# Side-chain swaps in a minibinder against a MarR family regulator

The target was a DNA-binding MarR family transcriptional regulator from Eubacteriales.

Target sequence: MEQNLQQQLNTLKRLYKESDDLYRGIASRFGLTDTAFWILYAISHTEGDCTQNDLCNNWFYPVQTINSSVSKLQKEGLVWLETIPGTRNRKRILLTEAGEQFTERIISKIDELEEEAFLMFTDEERETYISLYQRYNENIRRERDRVLGTLTGL

Starting minibinder: MRRRKSRAERELEDVRRRYREVARAFVDKMLAGTLTPEEREEYNRQAAPFNERIRELRAEIAAEQ

Predicted complex (target, then binder):
């Protein structure tokens, strides 16, 4: 029924908010904003050297958010920037030794808790969860493109 | 057998070891909540030459390949 569907959608939205709330406050324990903390997380989980494009394209952070958070992480002593050879202004974002140690001691604990929570599912449940999440995101993308295309010419 | 490390690679290991000791003290204070702004500035001053030397050594190692 349509009312039951709306209740399911409301429940899903509340679950997303609850998930965010479970992580709230972790960053402030270490003198970081939430955004800076999670950008540091993304940097530590990027294969090879991380760039601002990696954070934007793979982690979906807005460019201005990346710039301000990387500046804060630099001031905190956790990252530093290196100009990419042969380029004019492109930079790699690198962990300092303090950033490496913070990753080992704190961010690894985030990984551990999420792995343990995920292991409480069966293999099939994990595959289904990922599949449904991917499919829902794709459905939303298609519907967003359709709706925005009819509203303003986006 | 494995390839022997170059002078640059051995120096990089030594630089990282010394840097790790400096960073440990800083991170311990950060996690304990006892880090002052002055101590943060001092760490950043101490870390800068390590970061620059690592950049130089990484470039040298890359040129060796």
């Amino acid at each position: 029924m349509e009312q039951n569907l709306q209740q399911q959608l409301n429940t899903l939205k509340r679950l997303y908010k609850e998930s965010d709330d479970l992580y709230r406050g972790i960053a402030s324990r270490f003198g970081l904003t939430d955004t800076a903390f999670w950008i540091l997380y993304a940097i530590s989980h990027t294969e090879g050297d991380c760039t601002q494009n990696d954070l934007c394209n793979n982690w979906f952070y807005p460019v201005q958010t990346i710039n301000s958070s990387v500046s804060k992480l630099q001031k905190e002593g956790l990252v530093w920037l290196e100009t990419i050879p042969g380029t004019r202004n492109r930079k790699r974002i690198l962990l300092t030794e303090a950033g490496e140690q913070f990753t080992e001691r704190i961010i690894s604990k985030i990984d551990e808790l999420e792995e343990e929570a995920f292991l409480m599912f069966t293999d099939e449940e994990r595959e289904t969860y990922i599949s449904l999440y991917q499919r829902y995101n794709e459905n939303i993308r298609r519907e967003r493109d359709r709706v925005l295309g009819t509203l303003t010419g986006l | 057998m494995r390839r022997r490390k170059s002078r640059a690679e051995r120096e990089l290991e030594d630089v990282r070891r010394r840097y790790r000791e400096v960073a440990r003290a800083f991170v311990d204070k950060m996690l304990a909540g006892t880090l002052t702004p002055e101590e943060r500035e001092e760490y950043n001053r101490q870390a800068a030459p390590f970061n620059e030397r690592i950049r130089e050594l990484r470039a040298e190692i890359a040129a060796e390949q």

Every structure and binding outcome described here came from computation, not from experiment.

## 1. A23V+L31A

Predicted binding was weaker with A23V+L31A than with the starting design, which served as the reference. Binder Val23 kept alanine's contacts with target Glu97 and Ala98 and added Gln101. Binder Leu31 had rested against target Phe30, Phe102, Arg105 and Ile106, whereas Ala31 reached only Ile106. Binder Tyr43 also lost its hydrogen bond to the target's Ala98 backbone. Reduced hydrophobic packing was a plausible cause, although the swaps were not separated.

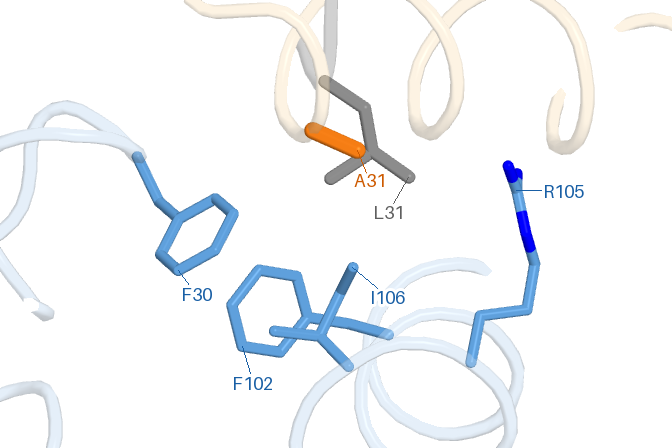
L31A beside target Phe30, Phe102, Arg105 and Ile106, with the old side chain in gray, the new one in orange and target residues in blue. Only one of the repeated predictions is pictured each time, with dashes for its possible hydrogen bonds; some don't hold up in repeat predictions, and the text doesn't count them.

## 2. A25P+P49G

The calculation strongly favored A25P+P49G, and this candidate became the reference. Neither position 25, in the binder's first helix, nor position 49, in its second, made steady contact with the target before or after. Elsewhere, binder Tyr43 gained a hydrogen bond to target Thr96, binder Arg24 no longer lay near the like-charged target Arg105, and binder Arg55 lost contact with target Trp80. Proline restricts the backbone and glycine loosens it, so the pair may have altered how the helices sat, but neither swap could be credited alone.

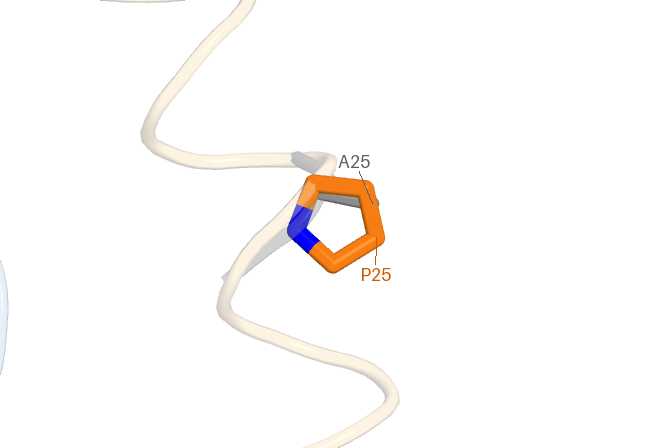
A25P, with no target residue near enough to be drawn.

## 3. A23G

A23G weakened predicted binding. Binder Ala23 had fitted against target Glu97 and Ala98, while glycine only grazed Gln101, and binder Tyr19 lost a hydrogen bond to the target's Glu97 backbone. Alanine's methyl group probably filled a small space at the interface and helped steady the first helix.

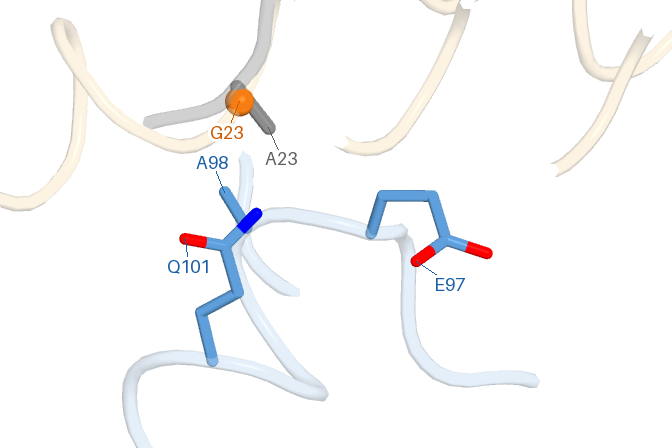
A23G with target Glu97, Ala98 and Gln101.

## 4. A23L+R40I

The A23L+R40I candidate was strongly disfavored by the calculation. It could not be placed reliably on the target, so its contacts were unknown. In the reference, Arg40 in the binder's second helix lay against target Glu76, forming a salt bridge and a hydrogen bond to its backbone. An isoleucine side chain can form neither, and leucine may have crowded the site of binder Ala23; either swap could have been responsible.

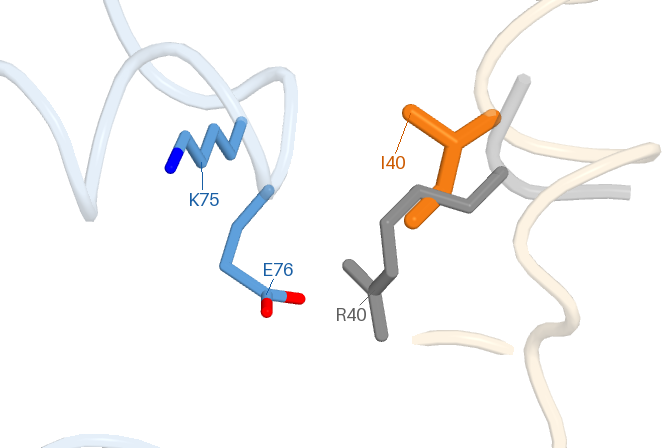
R40I with target Lys75 and Glu76.

## 5. N51Y

With N51Y, predicted binding was much weaker. Binder Tyr51, in the second helix, kept asparagine's contact with target Trp80 and also reached Thr96. Binder Arg16 gained a salt bridge to target Glu97, and binder Ile54 met Trp80. However, the hydrogen bonds from binder Tyr19 to the Glu97 backbone and from binder Tyr43 to Thr96 disappeared, suggesting that the bulky ring disturbed the surrounding fit.

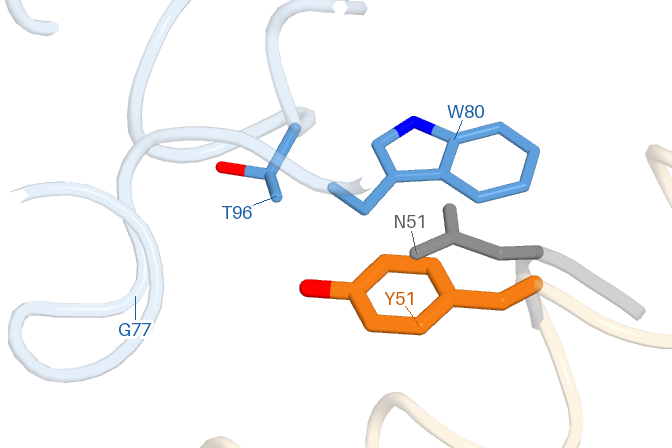
N51Y with target Gly77, Trp80 and Thr96.

## 6. R20Q

R20Q left predicted binding essentially unchanged and was not adopted. Like arginine, binder Gln20 lay against target Glu97 and hydrogen-bonded to Gln101 through its own backbone. The positive charge at this first-helix position therefore appeared dispensable, despite the acidic neighbor.

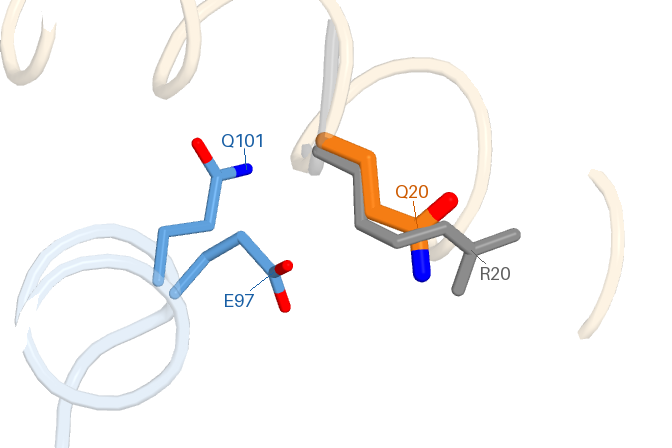
R20Q with target Glu97 and Gln101.

## 7. M30W

Predicted binding was stronger with M30W, which was carried into the reference. Binder Met30, in the first helix, had touched target Leu78 and Phe102. Tryptophan lay against Leu78 and Glu76 and formed a hydrogen bond to the backbone of target Phe30. Its indole ring offers both a broad nonpolar face and a hydrogen-bond donor, which may have outweighed the loss of binder Tyr19's bond to the target's Glu97 backbone.

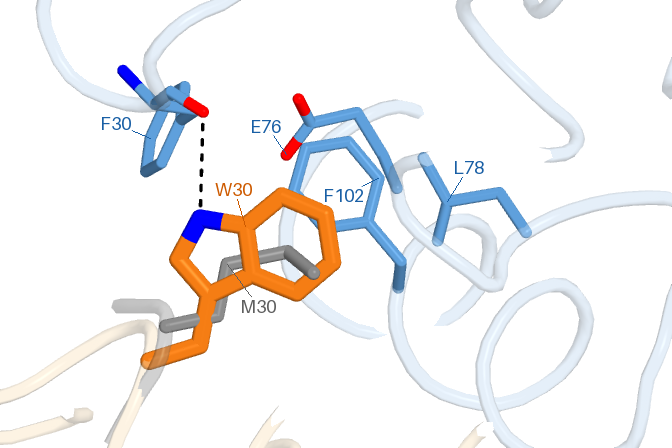
M30W with target Phe30, Glu76, Leu78 and Phe102.

## 8. N44K

The calculation strongly disfavored N44K. Binder Lys44, in the second helix, preserved asparagine's hydrogen bond to the backbone of target Lys75 and added packing against Lys75 and Gly77. Meanwhile, binder Ala23 lost contact with target Ala98, as did binder Trp30 with target Glu76. A long, positive side chain beside a target lysine may have shifted the binder enough to loosen the first helix.

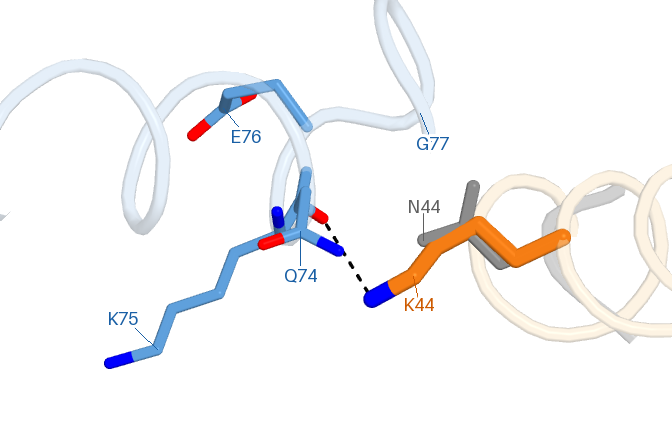
N44K with target Gln74, Lys75, Glu76 and Gly77.

## 9. Y19N

Y19N was neither favored nor disfavored by the calculation, and the reference was retained. Binder Tyr19, in the first helix, had touched target Thr96 and Glu97, while the smaller asparagine touched only Glu97. The ring's reach to Thr96 thus seemed to contribute little.

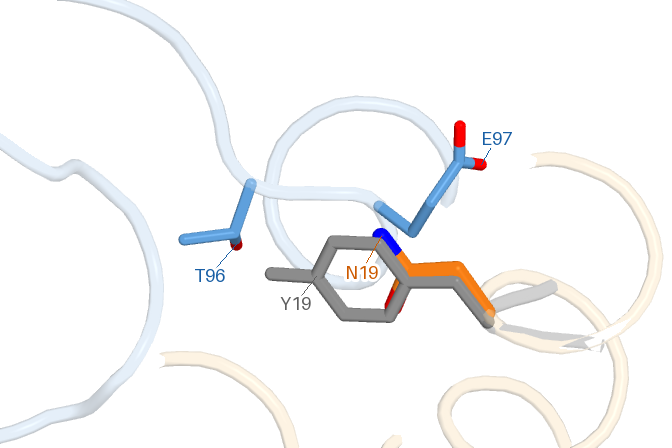
Y19N with target Thr96 and Glu97.

## 10. Y43E+R58L

Y43E+R58L made predicted binding much weaker. Binder Tyr43 had rested on target Gly77 and Ala98 and hydrogen-bonded to the Ala98 backbone. Binder Arg58 had formed a salt bridge with target Glu82, albeit near the like-charged Arg92. Neither replacement held a steady contact with the target. The second helix probably lost useful anchoring, although each swap's share was unresolved.

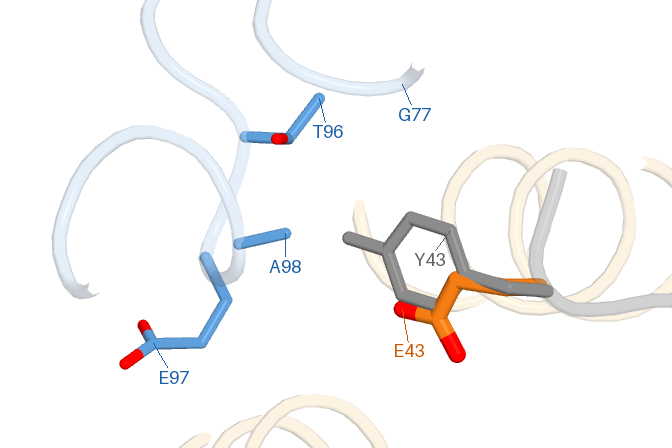
Y43E with target Gly77, Thr96, Glu97 and Ala98.

## 11. N51S

The N51S candidate was predicted to bind much more weakly. Binder Ser51 still touched target Trp80, and the only contact lost was between binder Trp30 and target Glu76. Serine may have been too short to reproduce asparagine's fit, but the contacts did not explain so large a drop.

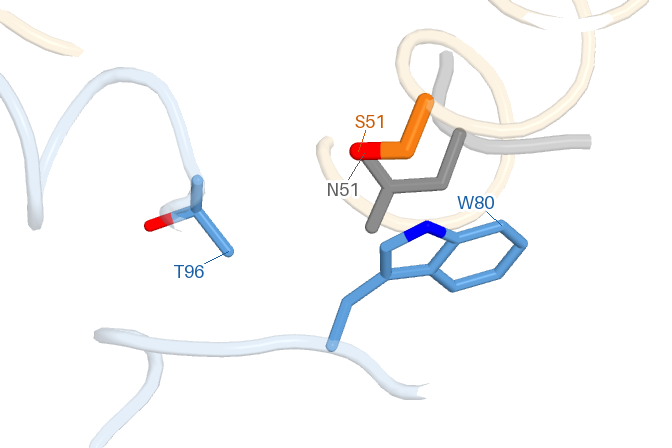
N51S with target Trp80 and Thr96.

## 12. D28W+L31Y

D28W+L31Y was heavily disfavored by the calculation, and no dependable model of the complex emerged. In the reference, binder Asp28 formed a salt bridge with target Arg105, and binder Leu31 sat among target Phe30, Phe102, Arg105 and Ile106. Losing the charge pair, adding bulk on adjacent helical turns, or pushing a hydroxyl into a mostly nonpolar patch could each have contributed.

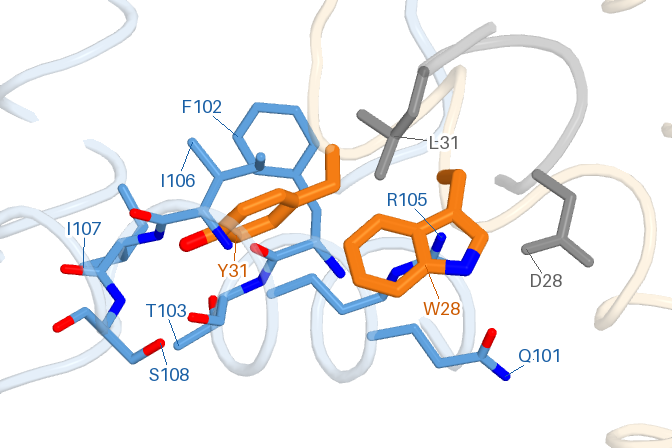
D28W+L31Y laid onto the earlier design's pose, with target residues including Gln101, Phe102, Arg105 and Ile106.

## 13. N51Y

N51Y, now applied to the reference carrying M30W, again gave much weaker predicted binding. Binder Tyr51 retained the contact with target Trp80, but packing was lost between binder Tyr19 and target Thr96, binder Tyr43 and target Gly77, and binder Arg55 and target Glu82. As in candidate 5, the ring appeared to unsettle other parts of the interface.

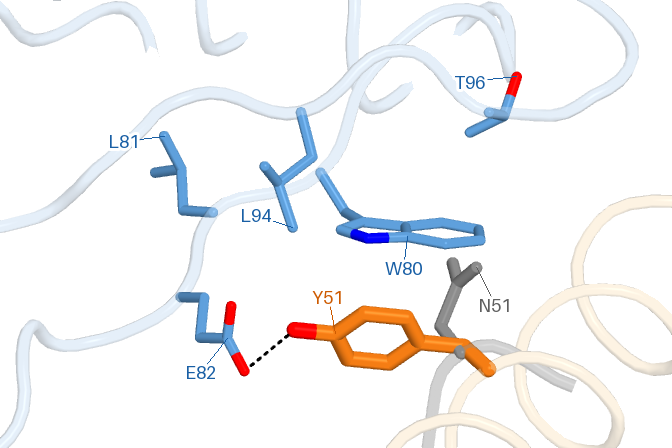
N51Y with target Trp80, Leu81, Glu82, Leu94 and Thr96.

## 14. F26H

Predicted binding was much weaker with F26H. Binder Phe26, in the first helix, had pressed against target Ala98, which histidine scarcely reached, and binder Ala23 also lost contact with that residue. The smaller, more polar ring was probably a poor partner for the target's methyl group.

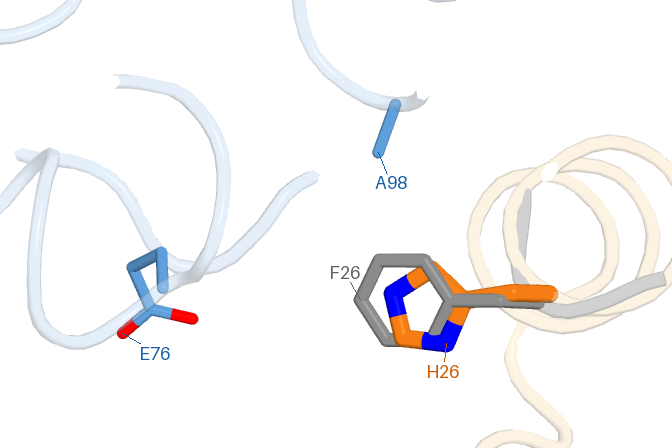
F26H with target Glu76 and Ala98.

## 15. N51E

The calculation disfavored N51E, though less severely than the tyrosine and serine swaps. Binder Glu51 stayed against target Trp80, and binder Tyr19 regained its hydrogen bond to the target's Glu97 backbone, so the contacts did not account for the decline. With larger, smaller and charged replacements all disfavored, the site seemed to suit asparagine's particular size and neutral amide.

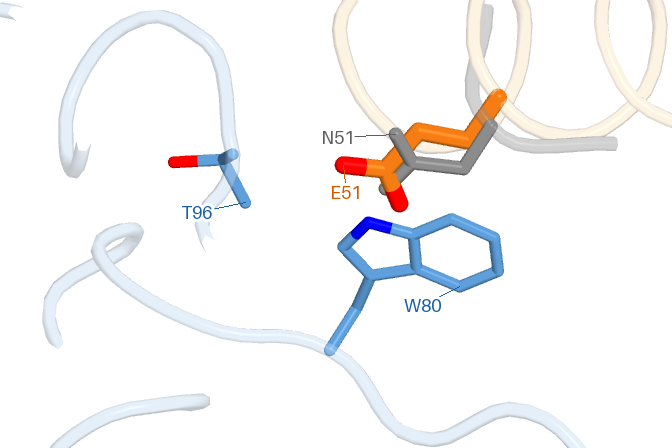
N51E with target Trp80 and Thr96.

## 16. L31F

L31F strengthened predicted binding and was kept. Binder Phe31 touched the same target residues as leucine had: Phe30, Phe102, Arg105 and Ile106. The gain therefore probably reflected better filling of the same patch, with a larger nonpolar ring set against the target's aromatic side chains.

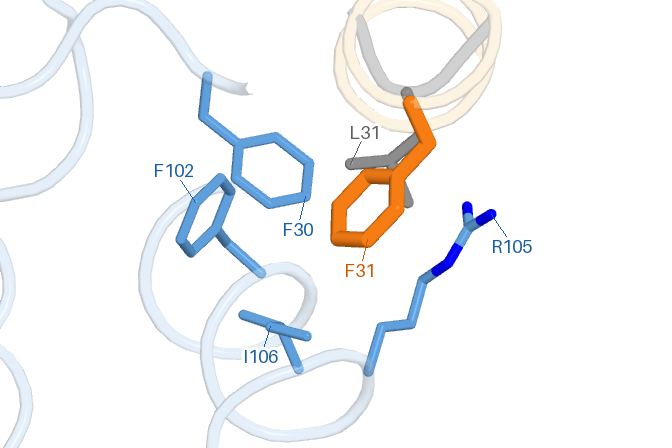
L31F with target Phe30, Phe102, Arg105 and Ile106.

## Final design and interface preferences

The best design was candidate 16, which carried A25P+M30W+F31 from L31F and P49G. Its predicted binding was much stronger than that of the starting design, and its interface was modelled with confidence.

Final sequence: MRRRKSRAERELEDVRRRYREVARPFVDKWFAGTLTPEEREEYNRQAAGFNERIRELRAEIAAEQ

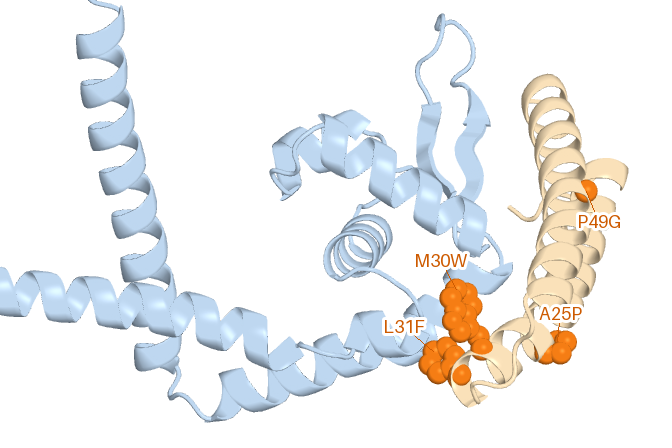
The whole final complex, with the target in pale blue, the binder in pale orange and side chains that differ from the start as orange spheres.

On the binder's first helix, the predictions favored large aromatic residues at positions 30 and 31. Trp30 combined packing around target Leu78 with a hydrogen bond to the target backbone, while Phe31 covered the patch formed by target Phe30, Phe102 and Ile106. Beside target Ala98, binder Ala23 was preferred to glycine and binder Phe26 to histidine. Binder positions 19 and 20 tolerated neutral amides.

On the second helix, the predictions favored asparagine at position 44, by the backbone of target Lys75, and at position 51, against target Trp80. They also supported keeping binder Tyr43 and the salt bridges from binder Asp28, Arg40 and Arg58 to target Arg105, Glu76 and Glu82, respectively, although these residues were changed only in paired swaps. Away from the interface, binder Pro25 and Gly49 were favored together.

The predictions argued against lysine at 44, against tyrosine, serine or glutamate at 51, and, less certainly, against enlarging position 23 or placing alanine or tyrosine at 31. Extra contacts alone did not ensure stronger predicted binding: the calculation favored filling the target's aromatic patch while preserving the close fit and polar anchors around it.